We start with an 80-residue helical minibinder, set against the alpha subunit of integration host factor, a bacterial DNA-bending protein.

Target: MTCTKSILIEKISDTFDQHPSQSKEVVETLIEIMKSTLASGEDIMISGFGKFQVIEKTPRKGRNPATGDAMILKKRRVVTFKCAGKLKNKMNQQETRDYEPV

Starting binder: DDDDFDDEDARRFRRLLRRLSRKMGPEYQEILRRVEKRAKRSSSIRSILAEALFIIIAIALAQSGNSAADFINMLLELLS

A model of the two together, with the target as the first chain:
């Protein structure tokens, strides 16, 4: 169900019939490009799917009050994905139901 | 151009895309062609290459019965 980096590498290797080290290169290259693009302030548009964008969060609870916890770590930038195109994607793919119609 | 992404990075990524598309067939060749056409007309080569890699991987995962939404969620976790 949940797709992790390791699971993704295995699935890519199976799909492309290639060694996992080649699939790891593909996955890591994609992540590297996406990080560097978003770090430069540019959105990543995926035609037909949406866009990845960076939103900087102000640290309203950035410091735990009394302890000074490091909750405000260096990761105050949040990457979001905004689904574009069809409104139906918001309906949780109910259109793609695999069901027993008549 | 004005950032760290340069022509050598673009060549490396195009080689990765070409290798993947050769293993998948003509549908992915069309995706690569569109990406290269847009890359020639745009200064946002990194974003276009990321789009191409994303689409190829998402289609491959769909052919394996996996959801693109799961892929997107995994990327969000890794990018954050």
């Amino acid at each position: 169900m949940t797709c992790t980096k390791s699971i993704l590498i295995e699935k890519i290797s199976d799909t492309f019939d290639q060694h996992p080290s080649q699939s790891k290169e593909v996955v890591e290259t994609l992540i590297e490009i996406m990080k560097s693009t978003l770090a430069s302030g540019e959105d990543i548009m995926i035609s037909g799917f949406g866009k990845f964008q960076v939103i900087e969060k102000t640290p309203r609870k950035g410091r735990n009050p009394a302890t000074g916890d490091a909750m405000i770590l260096k990761k105050r930038r949040v990457v979001t994905f905004k689904c574009a195109g069809k409104l139906k994607n918001k309906m949780n793919q109910q259109e793609t139901r695999d069901y027993e119609p008549v | 151009d004005d950032d760290d992404f340069d022509d050598e990075d673009a060549r490396r990524f195009r080689r990765l895309l070409r290798r993947l598309s050769r293993k998948m067939g003509p549908e992915y060749q069309e995706i690569l062609r569109r990406v290269e056409k847009r890359a020639k007309r745009s200064s946002s080569i990194r974003s276009i290459l990321a789009e191409a890699l994303f689409i190829i991987i998402a289609i491959a995962l769909a052919q394996s019965g996996n959801s693109a939404a799961d892929f997107i969620n995994m990327l969000l976790e890794l990018l954050s």

All the complexes here are models, so every binding outcome is a prediction rather than a measurement.

The binder's third and fourth helices lie across a broad hydrophobic surface, which includes the target's helical residues Leu8, Ile12, Leu30 and Met34 and its strand residues Ile46, Phe52 and Phe81. The binder's first helix runs alongside, with Arg12 and Arg19 forming salt bridges to target Glu32 and Glu25. Each variant is compared with the parent sequence, meaning the best design so far.

## Variant 1: positions 12, 51 and 57

R12S/E51K/I57Y is predicted to weaken binding sharply, and the model cannot place the binder reliably. In the parent, Arg12 pairs with target Glu32, Glu51 hydrogen-bonds to target Ser47, and Ile57 rests on target Ile12 and Val26. Removing a charge, reversing another and enlarging a packed side chain could each hurt. We keep the parent.

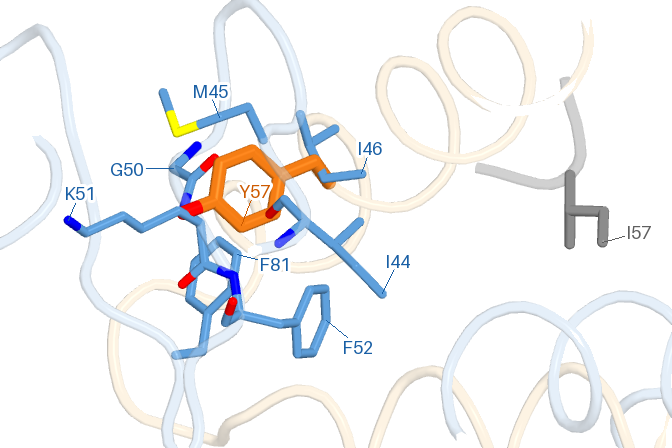
I57Y is overlaid on the parent's pose with target Ile46, Phe52 and Phe81, with the old side chain gray, the new one orange and target residues blue. Here and below, any dashes link polar atoms that lie close in one sampled model; the text goes by what most predictions agree on, which may be fewer bonds.

## Variant 2: position 80

S80P is predicted to weaken binding and leaves the docking uncertain. The binder's terminal serine only grazes target Val79, so lost packing explains little. Proline has no backbone NH and restricts the preceding residue, which may disturb the end of the fourth helix. The serine stays.

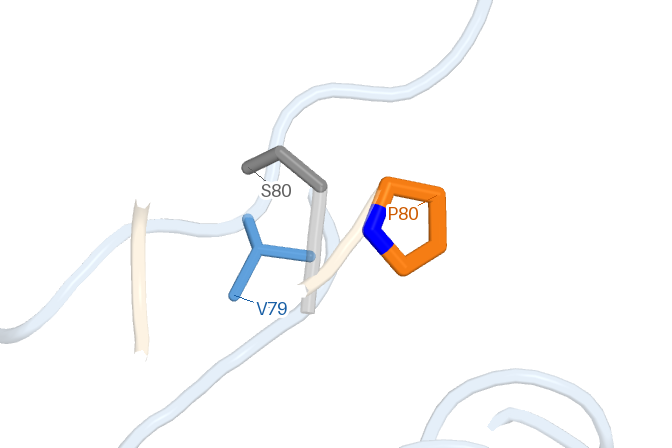
S80P is shown with target Val79.

## Variant 3: positions 47 and 76

With S47I/L76T, predicted binding is essentially unchanged. Binder position 47 trades a hydrogen bond to the backbone of target Asp43 for packing on target Thr37. Where Leu76 reaches target Phe52, Val79, Thr80 and Phe81, the shorter threonine keeps only Val79. A gain may be offsetting a loss, and neither change is adopted.

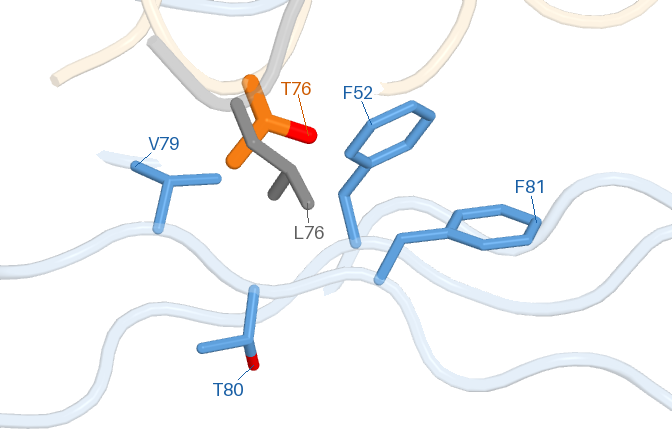
L76T is shown with target Phe52, Val79, Thr80 and Phe81.

## Variant 4: positions 72 and 74

I72V/M74L makes no real difference to predicted binding. The binder's Val72 retains target Phe52 and Phe81 and adds Phe49, while its Leu74 retains target Cys3, Thr4 and Leu8 and adds Lys5. These sites seem to accept similar hydrophobic side chains, but the parent stands.

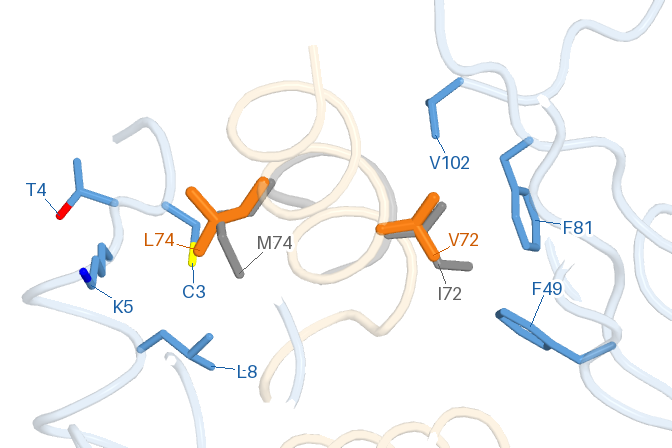
M74L and I72V appear with target Cys3, Lys5, Leu8, Phe49 and Phe81.

## Variant 5: position 75

L75K on its own is predicted to weaken binding drastically, with no dependable arrangement of the two chains. The binder's Leu75 sits against target Leu30, Met34 and Phe52. Lysine would have to shed water to bring its charge among these nonpolar side chains, a likely reason for the collapse. Leucine stays.

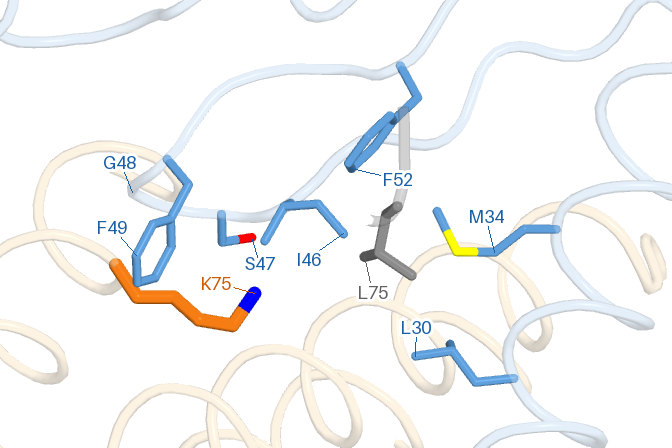
L75K is laid onto the parent's pose with target Leu30, Met34 and Phe52.

## Variant 6: positions 54 and 72

For F54N/I72V, the prediction is much weaker binding and no settled docking. In the parent, Phe54 contacts target Ile46, Phe49 and Phe52, and Ile72 contacts target Phe52 and Phe81. Since Val72 was tolerated alongside M74L, suspicion falls on the asparagine, which puts a small polar amide where an aromatic ring met a greasy surface. Both changes are dropped.

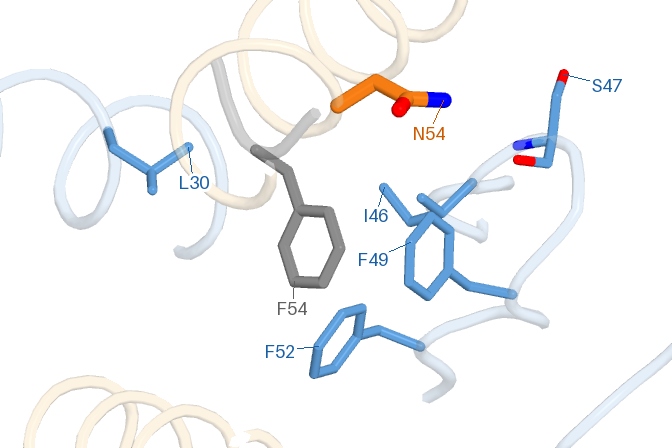
F54N is laid onto the parent's pose with target Ile46, Phe49 and Phe52.

## Variant 7: position 56

I56Y is predicted to strengthen binding. The binder's isoleucine contacts only target Phe16, whereas tyrosine keeps that contact, reaches Val26 and hydrogen-bonds to Gln18. It probably suits this spot because its ring covers nonpolar surface while its hydroxyl finds a polar partner. Nearby, binder Leu53 gains target Val26 and Thr29, although binder Leu20 loses target Phe16. This becomes the parent sequence.

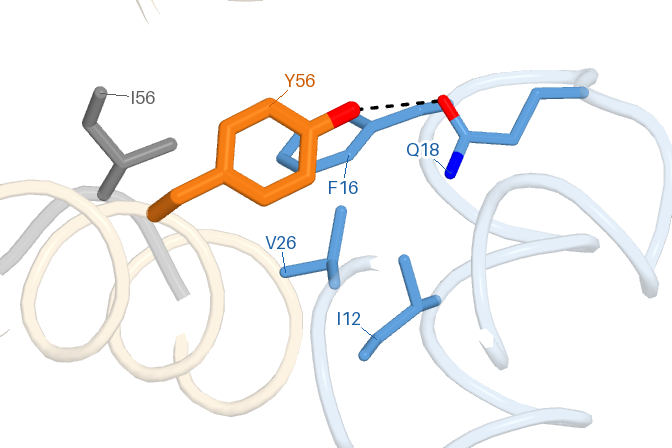
I56Y is shown with target Ile12, Phe16, Gln18 and Val26.

## Variant 8: positions 57 and 60

I57V/A60V is predicted to weaken binding. The binder's Ile57 now spans target Ile12, Val26 and Val27, but valine reaches only Ile12. At binder position 60, valine meets the same target residues as alanine: Ile12, Thr15 and Phe16. One site loses reach and the other adds bulk without new partners, and either could be responsible. We discard the pair.

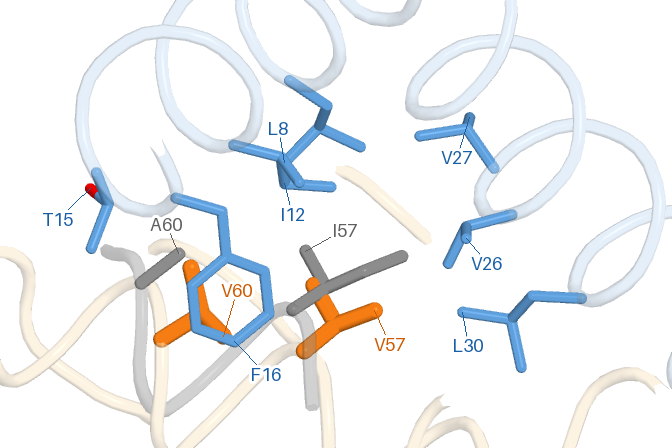
I57V and A60V appear with target Ile12, Thr15, Phe16, Val26 and Val27.

## Variant 9: positions 53, 56 and 60

L53Y/Y56W/A60H is predicted to weaken binding considerably. The binder's Tyr53 adds target Ile33 to leucine's contacts, but Trp56 loses the hydrogen bond to target Gln18, and His60 loses target Ile12. The salt bridge from binder Arg19 to target Glu25 also disappears. Enlarging all these neighbors at once may crowd the interface, so the parent is unchanged.

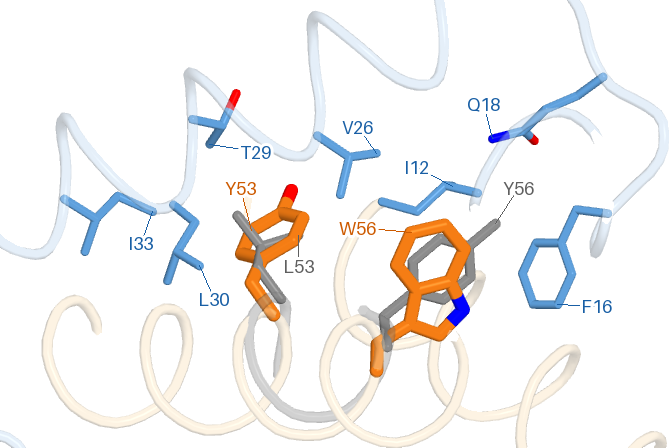
L53Y and Y56W appear with target Phe16, Gln18, Val26, Thr29 and Ile33.

## Variant 10: positions 4 and 23

Next comes D4E/K23Q, which is predicted to strengthen binding. The binder's Lys23 simply leans on target Gln18, while glutamine hydrogen-bonds to it, as two amides readily can. Binder Asp4 brushes target Ser36, and its replacement has no consistent contact. The salt bridge from binder Arg12 to target Glu32 also returns. The new hydrogen bond is a plausible contributor, though it is not tested alone. Both changes enter the parent.

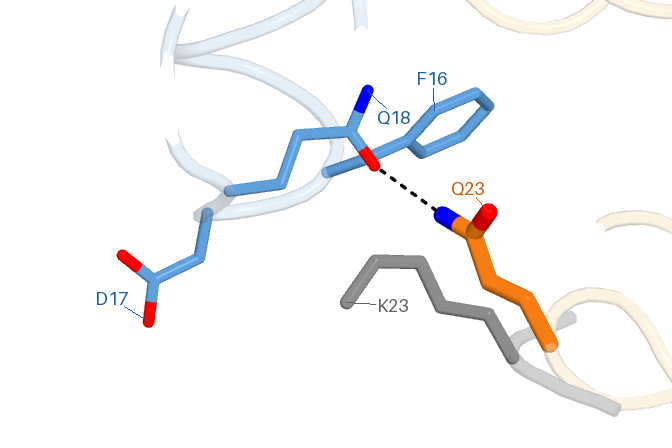
K23Q is shown with target Phe16, Asp17 and Gln18.

## Variant 11: positions 55 and 56

I55A/Y56R is predicted to weaken binding severely, and no convincing complex emerges. The binder's Ile55 has only a glancing contact with target Ile46, but Tyr56 engages target Phe16, Val26 and Gln18. A flexible, charged arginine is probably a poor substitute for that ring, and alanine may also loosen the binder's own packing. Neither is kept.

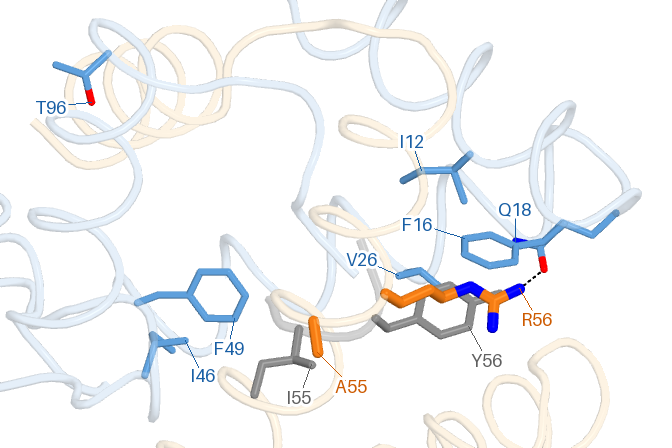
Y56R and I55A appear with target Phe16, Gln18, Val26 and Ile46.

## Variant 12: positions 34 and 51

Much weaker binding is predicted for R34L/E51W, with the binder's position left unresolved. Its Arg34 has no lasting target contact, while its Glu51 lies on target Ile46 and hydrogen-bonds to the backbone of target Ser47. Tryptophan is far bulkier and cannot accept a hydrogen bond as glutamate does. Variant 1 also replaced Glu51, but neither variant isolates it. We stay with the parent.

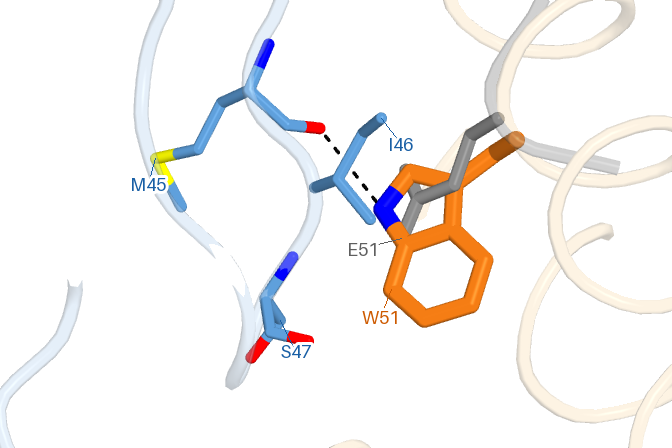
E51W is shown with target Met45, Ile46 and Ser47.

## Variant 13: positions 31 and 59

I31V/I59L leaves predicted binding about where it was. Binder position 31 makes no regular target contact with either side chain, and position 59 just skims target Phe16 before and after. Conservative swaps at the margins appear to matter little, and these are not carried forward.

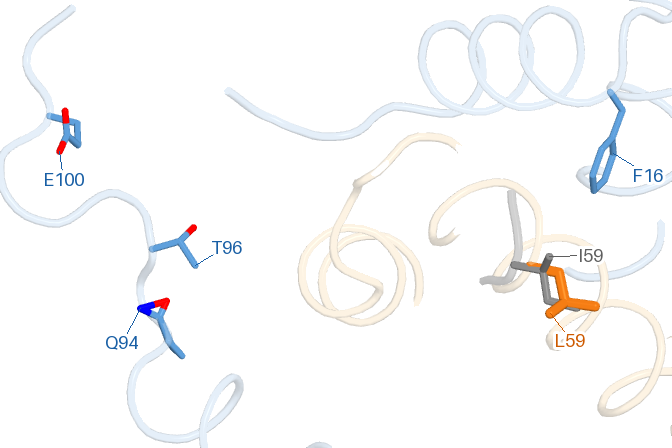
I59L is shown with target Phe16, Gln94, Thr96 and Glu100.

## Variant 14: positions 42 and 43

S42G/S43K is predicted to have little effect on binding. In this binder loop, glycine gives up serine's faint contact with target Glu42. The new lysine approaches target Glu42 and Asp43, where serine made no steady contact, but forms no salt bridge. Merely placing opposite charges nearby seems insufficient, and the parent remains.

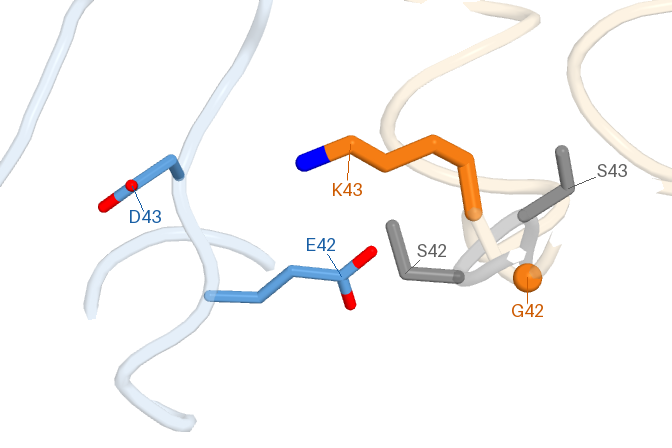
S43K and S42G appear with target Glu42 and Asp43.

## Variant 15: positions 31 and 67

I31T/S67A is predicted to weaken binding. Neither binder position holds a steady target contact before or after, so direct contacts do not explain this. Valine was tolerated at position 31, and the more polar threonine might support the binder's fold less well, but S67A could equally be responsible. Both are set aside.

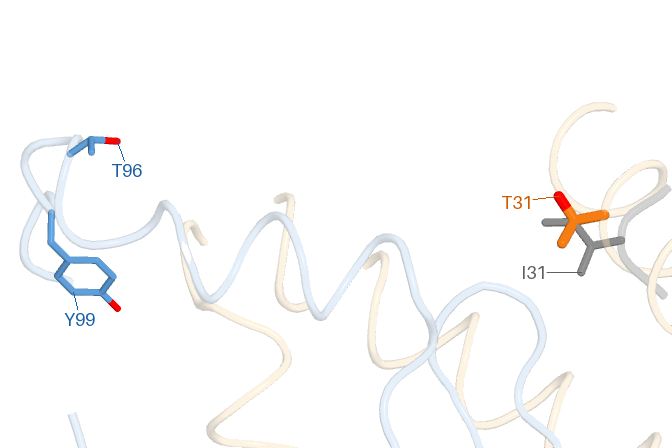
I31T is shown with target Thr96 and Tyr99.

## Variant 16: positions 49, 68 and 80

L49A/A68S/S80N is predicted to strengthen binding. The binder's Ala49 gives up most of leucine's contact with target Ile33, and Ser68 rests on target Phe49 as alanine did. Where Ser80 only grazed target Val79, Asn80 packs against it and hydrogen-bonds to its backbone. Unlike proline, asparagine offers hydrogen-bond donors, which may suit this strand, although the credit belongs to the changes together. All three join the parent.

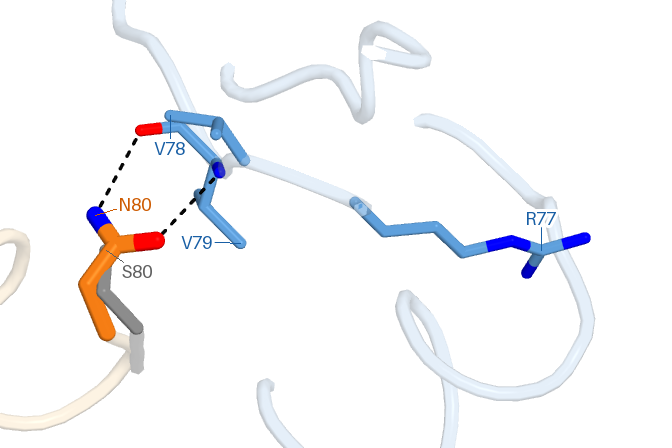
S80N is shown with target Arg77, Val78 and Val79.

## Variant 17: positions 47 and 76

With S47A/L76A, binding is predicted to weaken. The binder's Ser47 now hydrogen-bonds to target Glu42, which alanine cannot do. Ala76 hardly reaches target Phe52 and loses leucine's contacts with Val79, Thr80 and Phe81. In variant 3, threonine kept Val79 and isoleucine added packing, whereas here neither site offers compensation, which may explain the difference. The parent is retained.

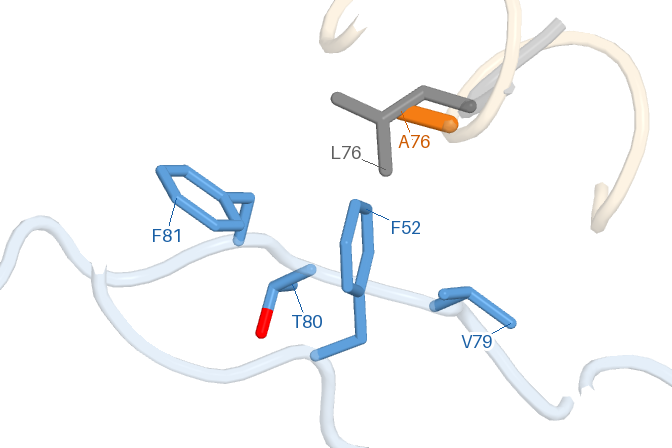
L76A is shown with target Phe52, Val79, Thr80 and Phe81.

## What the target wants

The best design is variant 16, carrying D4E/K23Q/L49A/I56Y/A68S/S80N. It is predicted to bind much more strongly than the starting design, and its interface is modeled with confidence.

Final binder: DDDEFDDEDARRFRRLLRRLSRQMGPEYQEILRRVEKRAKRSSSIRSIAAEALFIYIAIALAQSGNSSADFINMLLELLN

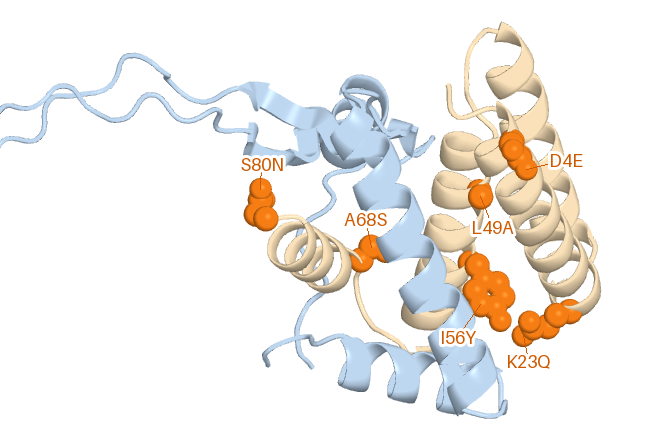
The final complex shows the target in pale blue and the binder in pale orange, with side chains that differ from the start as orange spheres.

The predictions favor a hydrophobic center on the binder's third and fourth helices. Binder Leu75 against target Leu30, Met34 and Phe52 has the most direct support. Beside it, the favored designs keep aromatic Phe54 on the target's strands, aliphatic Leu53 and Ile57 on its helices, and a small Ala60. Binder Phe71, Leu76 and Leu79 extend that surface, while positions 72 and 74 tolerate similar hydrophobic replacements.

Around this center, the models favor side chains with a specific polar partner. Binder Tyr56 is the clearest gain, covering target Phe16 and Val26 while hydrogen-bonding to Gln18. With less direct evidence, they also favor binder Gln23 at target Gln18, Asn80 and Glu51 at the backbones of target Val79 and Ser47, and Arg12 and Arg19 opposite target Glu32 and Glu25.

The predictions argue against putting charged or small polar groups into the hydrophobic center, enlarging several packed neighbors at once, trimming contacts without compensation, and ending the binder with proline.